User: The target is a YlxR domain-containing protein, with this sequence: MEPVRTCVGCRARAPRSALLRVVSIDSILVPDERATMPGRGAWVHKTPACVDTALRRRAFVRALRVSGPLDAQTLENRLNGYGNKVNGSK

The starting design is an 88-residue minibinder: DLREYIRRALEDPDYLIIFVARLMKAAREAKSPEALREVIRAFEEVAKETEDERIKKILNRFINYMREGRGPGASKKDLREFIDVILQ

Where do they meet?

Model: The target offers strand residues I25, I28, V30 and P31, loop residues including D26, D32, R34, T36, M37, P38 and D71, and helical Q73 and T74. The binder faces them with helices 2 and 5. Every structure here, and every gain, loss or tie, is computed rather than measured.

User: The first candidate has L2->V, off the interface, and D84->N, where helix 5 hydrogen-bonds to target T74. Would the complex be more or less stable?

Model: More stable, by prediction. N84 keeps the hydrogen bond, V2 makes no steady contact, and binder R80 now packs on target D71. A neutral amide may suit T74 better, though neither substitution is isolated. This becomes the template, the best design so far.

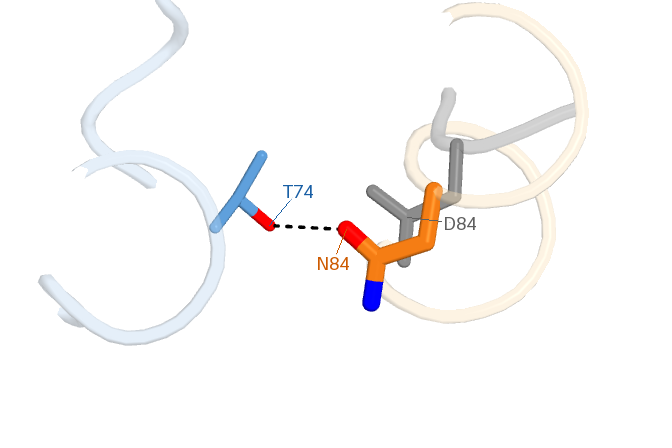
D84->N beside target T74, with the old side chain gray, the new orange and target residues blue. Only one of the repeated predictions is pictured each time, with dashes for its possible hydrogen bonds; the description keeps to bonds found in a majority of the models.

User: Binder N84 bonds to target T74, L87 packs on target P31, and Q88 grazes target R78. Does the binder bind better with N84->H, L87->W and Q88->E?

Model: No, it is predicted to be far worse, and no reliable pose emerges. The larger rings may crowd this end of helix 5, but the three effects cannot be separated.

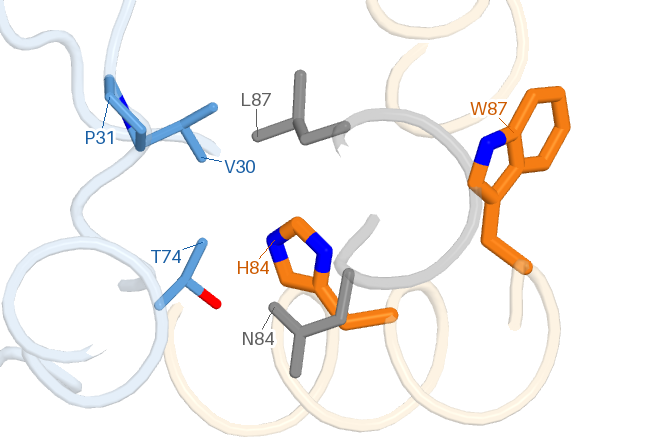
L87->W and N84->H, laid onto the earlier pose, near target V30, P31 and T74.

User: Is D52->R, in a binder loop with no steady target contact, expected to keep, gain or lose binding?

Model: Likely to keep it. R52 also stays clear of the target, which probably explains why reversing the charge matters little. The template is unchanged.

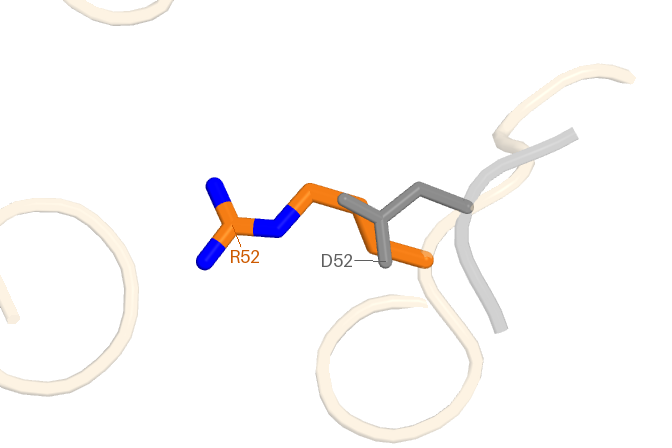
D52->R, with no target residue close enough to draw.

User: Is binding lower or higher after L87->A alone, shortening the side chain that rests on target P31?

Model: Much lower in the prediction, with no dependable placement of the binder. Alanine's methyl group presumably cannot cover the proline ring as leucine does, suggesting that this hydrophobic contact anchors the helix.

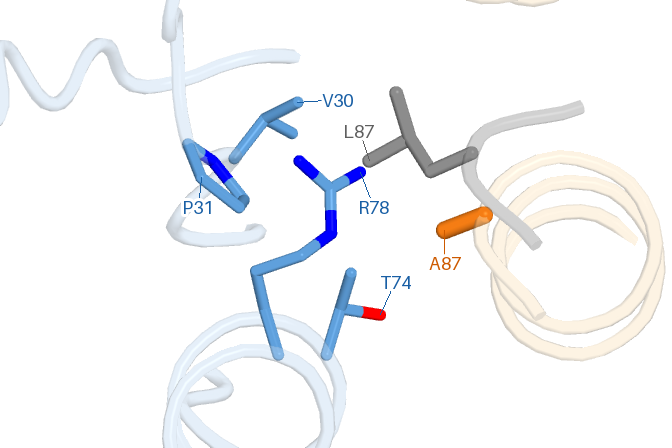
L87->A near target V30, P31, T74 and R78.

User: Binder D14 forms a salt bridge with target R34, hydrogen-bonds to T36, packs on M37 and lies near the like-charged D32. Binder R80 packs on target D71 and Q73, with a salt bridge to the first and a hydrogen bond to the second. What happens with D14->N and R80->K?

Model: Predicted binding decreases, so the template stays. N14 keeps T36 and M37 and hydrogen-bonds to D32, but loses the R34 bridge. K80 keeps both polar links but trades packing on Q73 for I28, which binder I83 stops touching. Either the lost charge pair or the rearranged packing could be responsible.

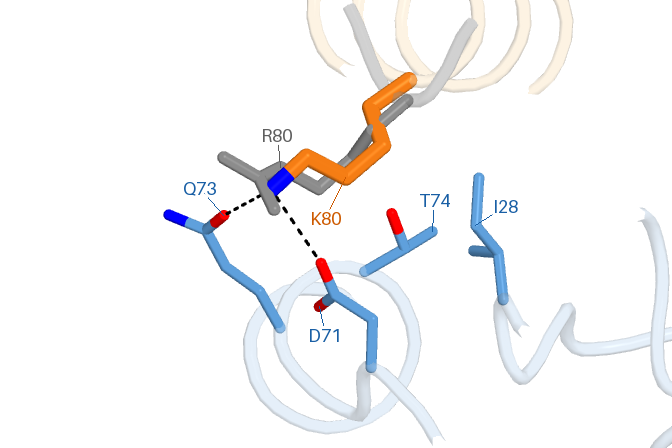
R80->K among target I28, D71, Q73 and T74.

User: Binder K25 and E49 have no steady target contact, while K76 packs on target S27 and I28. Would K25->R, E49->R and K76->R make the complex more or less stable?

Model: More stable, as modelled, and all three enter the template. R76 packs on I28, while R25 and R49 make no steady contact here. Added positive charge might suit a site containing D26 and D71, but the contacts do not explain the gain.

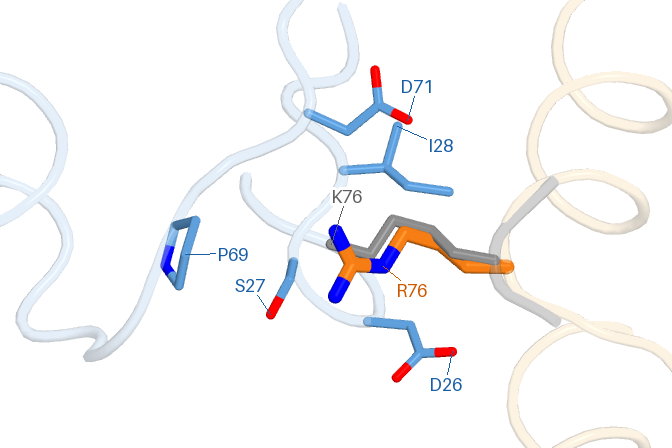
K76->R near target D26, S27, I28, P69 and D71.

User: Binder D14 engages target R34, T36 and M37, and I17, also in helix 2, only brushes target I25 and M37. Is binding better with D14->A and I17->F?

Model: No, it is computed to be far worse. F17 packs on target I25, V30 and M37, but A14 holds nothing, and binder D12 loses its own salt bridge to target R34. The extra packing may fail to replace those polar links, or the ring may itself displace them.

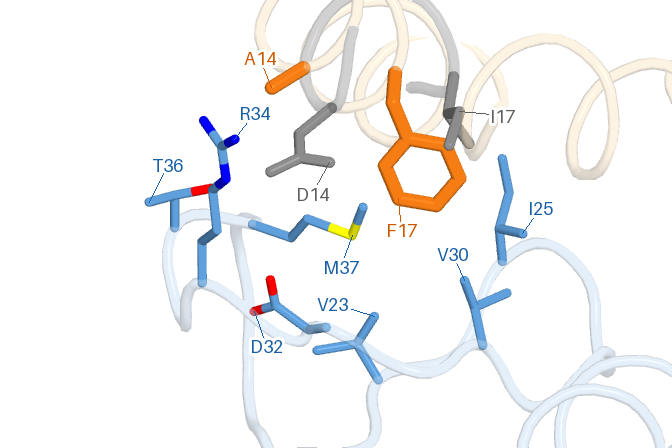
D14->A and I17->F near target I25, V30, R34, T36 and M37.

User: Binder Y15 touches target P38 in the starting design but has no steady contact in the template, nor does loop residue A74. Should Y15->A with A74->L keep, gain or lose binding?

Model: It is predicted to gain, and becomes the template. Neither new residue holds a target contact, and binder I18 stops packing on target I25, so the contacts leave the improvement unexplained.

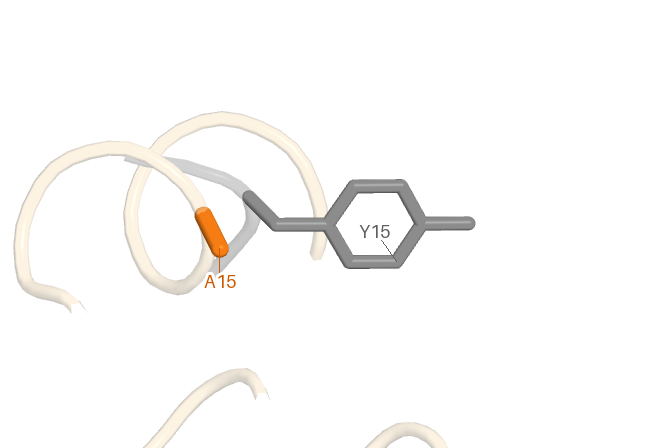
Y15->A, with no target residue within drawing range.

User: Is binding lower or higher after D14->Q and R76->Y? The aspartate meets target R34, T36 and M37, and the arginine packs on target S27 and I28.

Model: Far lower, by prediction. Q14 retains T36 and M37 but not the R34 salt bridge, and Y76 packs on I28 and D71. Each candidate replacing D14 so far loses that bridge and fares worse, which suggests the charge matters, although a second substitution always accompanies it.

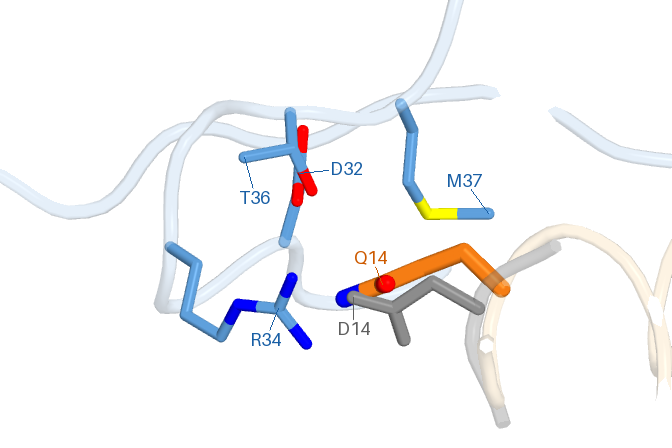
D14->Q beside target D32, R34, T36 and M37.

User: Binder R25 now forms a salt bridge with target D26, R76 lies on target S27 and I28, and L87 on P31. What happens with R25->Q, R76->K and L87->N?

Model: Predicted binding decreases sharply, and the pose becomes uncertain. Polar asparagine against P31 is a plausible cause, given the alanine result, but the other two substitutions may contribute.

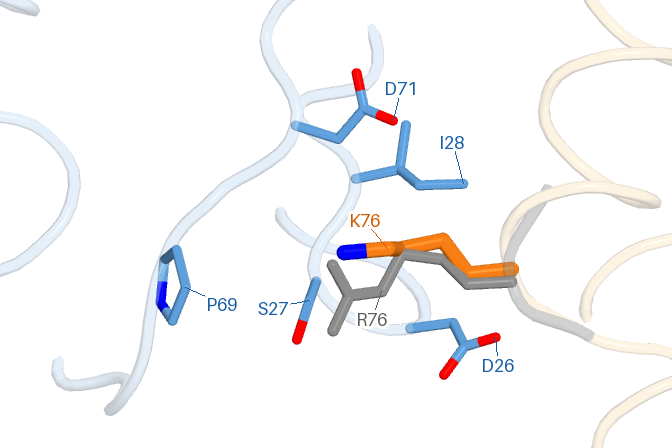
R76->K near target D26, S27, I28, P69 and D71.

User: With R25->K and L87->I, again at the contacts with target D26 and P31, would the complex be more or less stable?

Model: About equally stable in the model, so the template stays. I87 packs on P31 and T74. K25 loses the salt bridge, while binder R76 gains a hydrogen bond to the D26 backbone. Isoleucine apparently preserves the size and nonpolar character needed at 87.

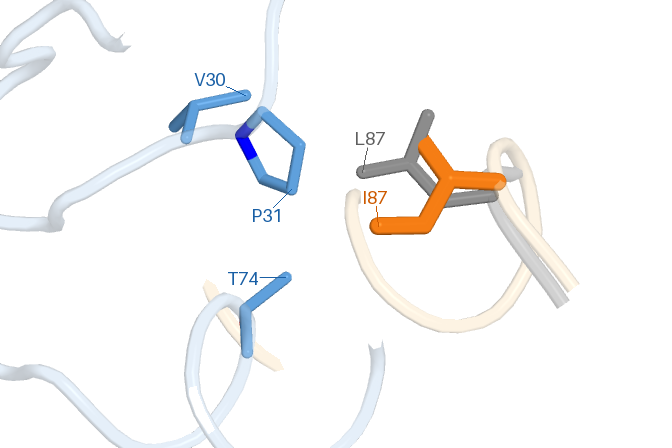
L87->I against target V30, P31 and T74.

User: Binder I18 currently packs on target M37 and P38, and L87 on P31. Does the binder do better with I18->G and L87->W?

Model: No, the prediction is far worse, without a trustworthy pose. Glycine removes a hydrophobic side chain and tends to loosen helices, while tryptophan may be too bulky. Both W87 candidates fare poorly, but neither isolates it.

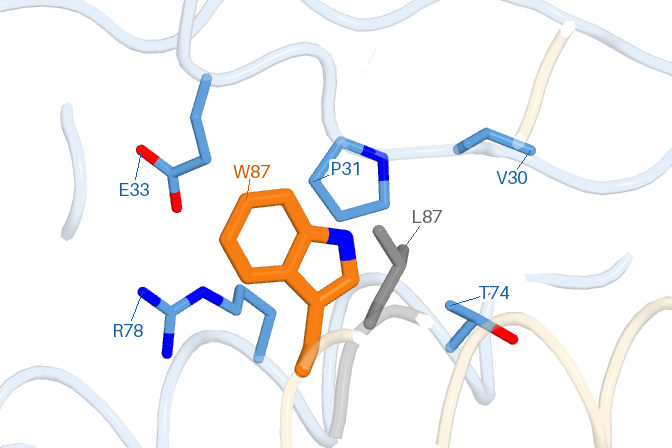
L87->W near target V30, P31, E33, T74 and R78.

User: Is Y5->D, at a helix 1 position off the interface, expected to keep, gain or lose binding?

Model: Likely to gain, and it joins the template. D5 makes no steady target contact either. Aspartate near a helix's start can stabilize it, so the benefit may be indirect, but the contacts offer no explanation.

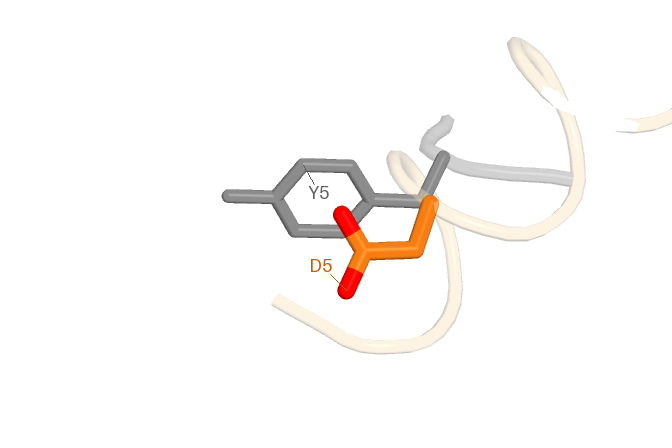
Y5->D, with no target residue near enough to show.

User: Binder K31 in a loop, E34 in helix 3 and Y65 in helix 4 all lack steady target contacts. Is binding lower or higher after K31->R, E34->R and Y65->K?

Model: Neither; it is predicted to be essentially the same, and the template stands. The new residues stay off the target, and binder R25 loses its bridge to target D26 at no evident cost.

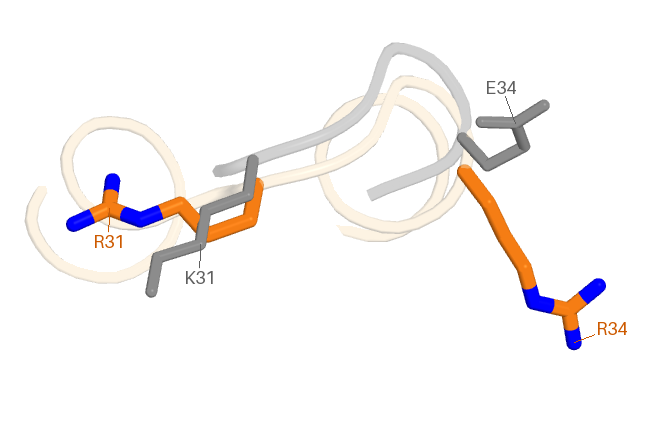
K31->R and E34->R, with no target residue in drawing range.

User: What happens with K48->R in helix 3 and E53->P in helix 4, both off the interface?

Model: Computed binding stays put, as does the template. Neither new residue engages the target, and proline is probably tolerated because 53 begins its helix.

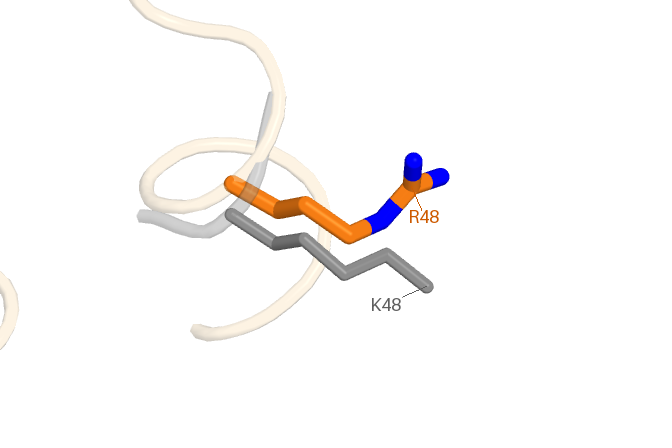
K48->R, with no target residue close enough to appear.

User: In helix 5, L79 packs on target D26 and I28, and R80 holds target D71 and Q73. Would L79->T with R80->H make the complex more or less stable?

Model: Much less stable, by prediction. T79 touches only I28. H80 packs on I28, D71 and Q73 and hydrogen-bonds to D71, but the salt bridge and the Q73 hydrogen bond disappear. Elsewhere, binder I18 gains target M37, while R25 loses D26 and R76 loses S27. Reduced hydrophobic cover and a mostly neutral histidine could both contribute.

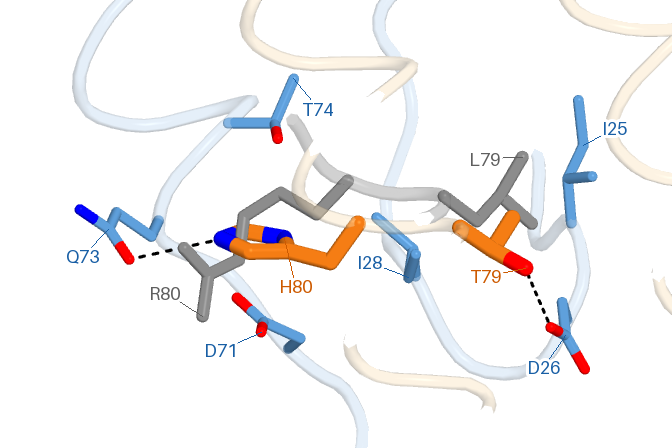
R80->H and L79->T near target D26, I28, D71 and Q73.

User: Binder E38, in helix 3, has no steady target contact. Is binding better with E38->R?

Model: No, about the same in the prediction, so it is not adopted. R38 stays off the target, and the bridge from binder R25 to target D26 again drops out.

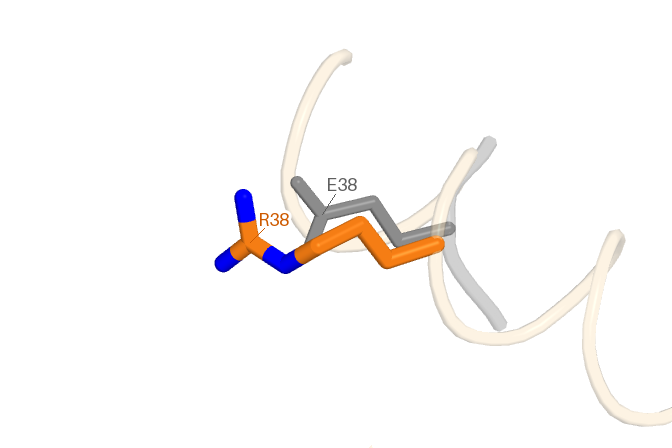
E38->R, with no target residue near enough to draw.

User: Should Y65->K on its own, off the interface in helix 4, keep, gain or lose binding?

Model: It is expected to keep it, leaving the template unchanged. K65 makes no steady contact. Binder R25 and R76 let go of target D26 and S27 respectively, suggesting those contacts are dispensable.

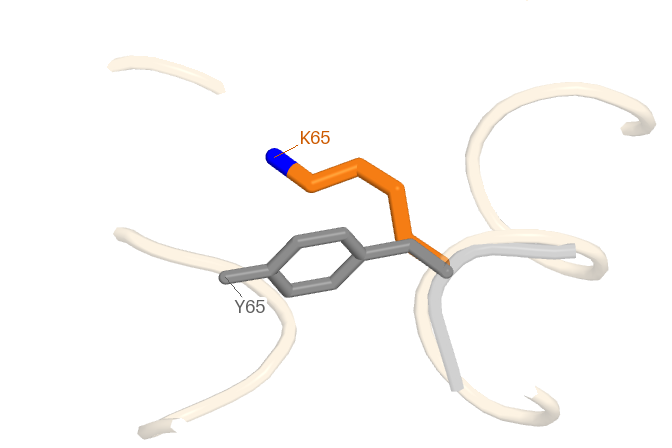
Y65->K, with no target residue close enough to show.

User: Binder R37 in helix 3 and E51 in a loop have no steady target contacts. Is binding lower or higher after R37->Q and E51->K?

Model: Neither, as modelled, and the template stays. Both new residues remain off the target, and losing the bridge between binder R25 and target D26 again makes little difference.

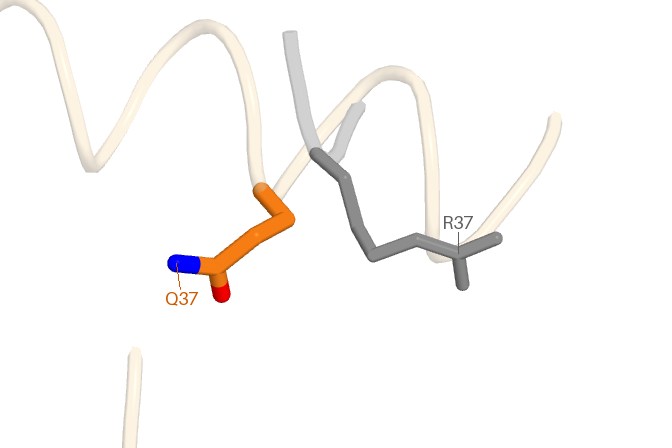
R37->Q, with no target residue within drawing range.

User: Which design is best overall?

Model: The template carrying L2->V, Y5->D, Y15->A, K25->R, E49->R, A74->L, K76->R and D84->N. It is predicted to bind far better than the start, with a confidently modelled interface.

Its sequence is: DVREDIRRALEDPDALIIFVARLMRAAREAKSPEALREVIRAFEEVAKRTEDERIKKILNRFINYMREGRGPGLSRKDLREFINVILQ

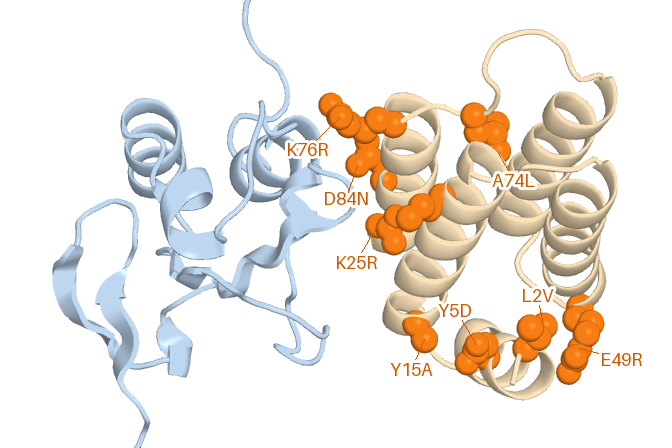
The final complex, target pale blue and binder pale orange, with side chains that differ from the start as orange spheres.

User: What does this target want from a binder?

Model: The predictions favor a hydrophobic core with polar links around it. Binder I18 packs on target I25 and P38, L79 and I83 cover I28, I83 also meets V30, and 87 rests on P31. The clearest preference is at 87, for a medium-sized aliphatic side chain such as leucine or isoleucine.

Around that core, they favor aspartates at binder 12 and 14 facing target R34, arginine at 80 for D71 and Q73, and asparagine at 84 for T74. Binder R28 and R76 also engage target D26, whereas the R25 bridge appears optional.

They disfavor alanine at 87 and, less certainly because these come in combinations, tryptophan or asparagine there, neutral residues at 14, glycine at 18, and threonine at 79 with histidine at 80. Charge changes off the interface mostly do little, though some predicted gains arise there without an explanation in the contacts.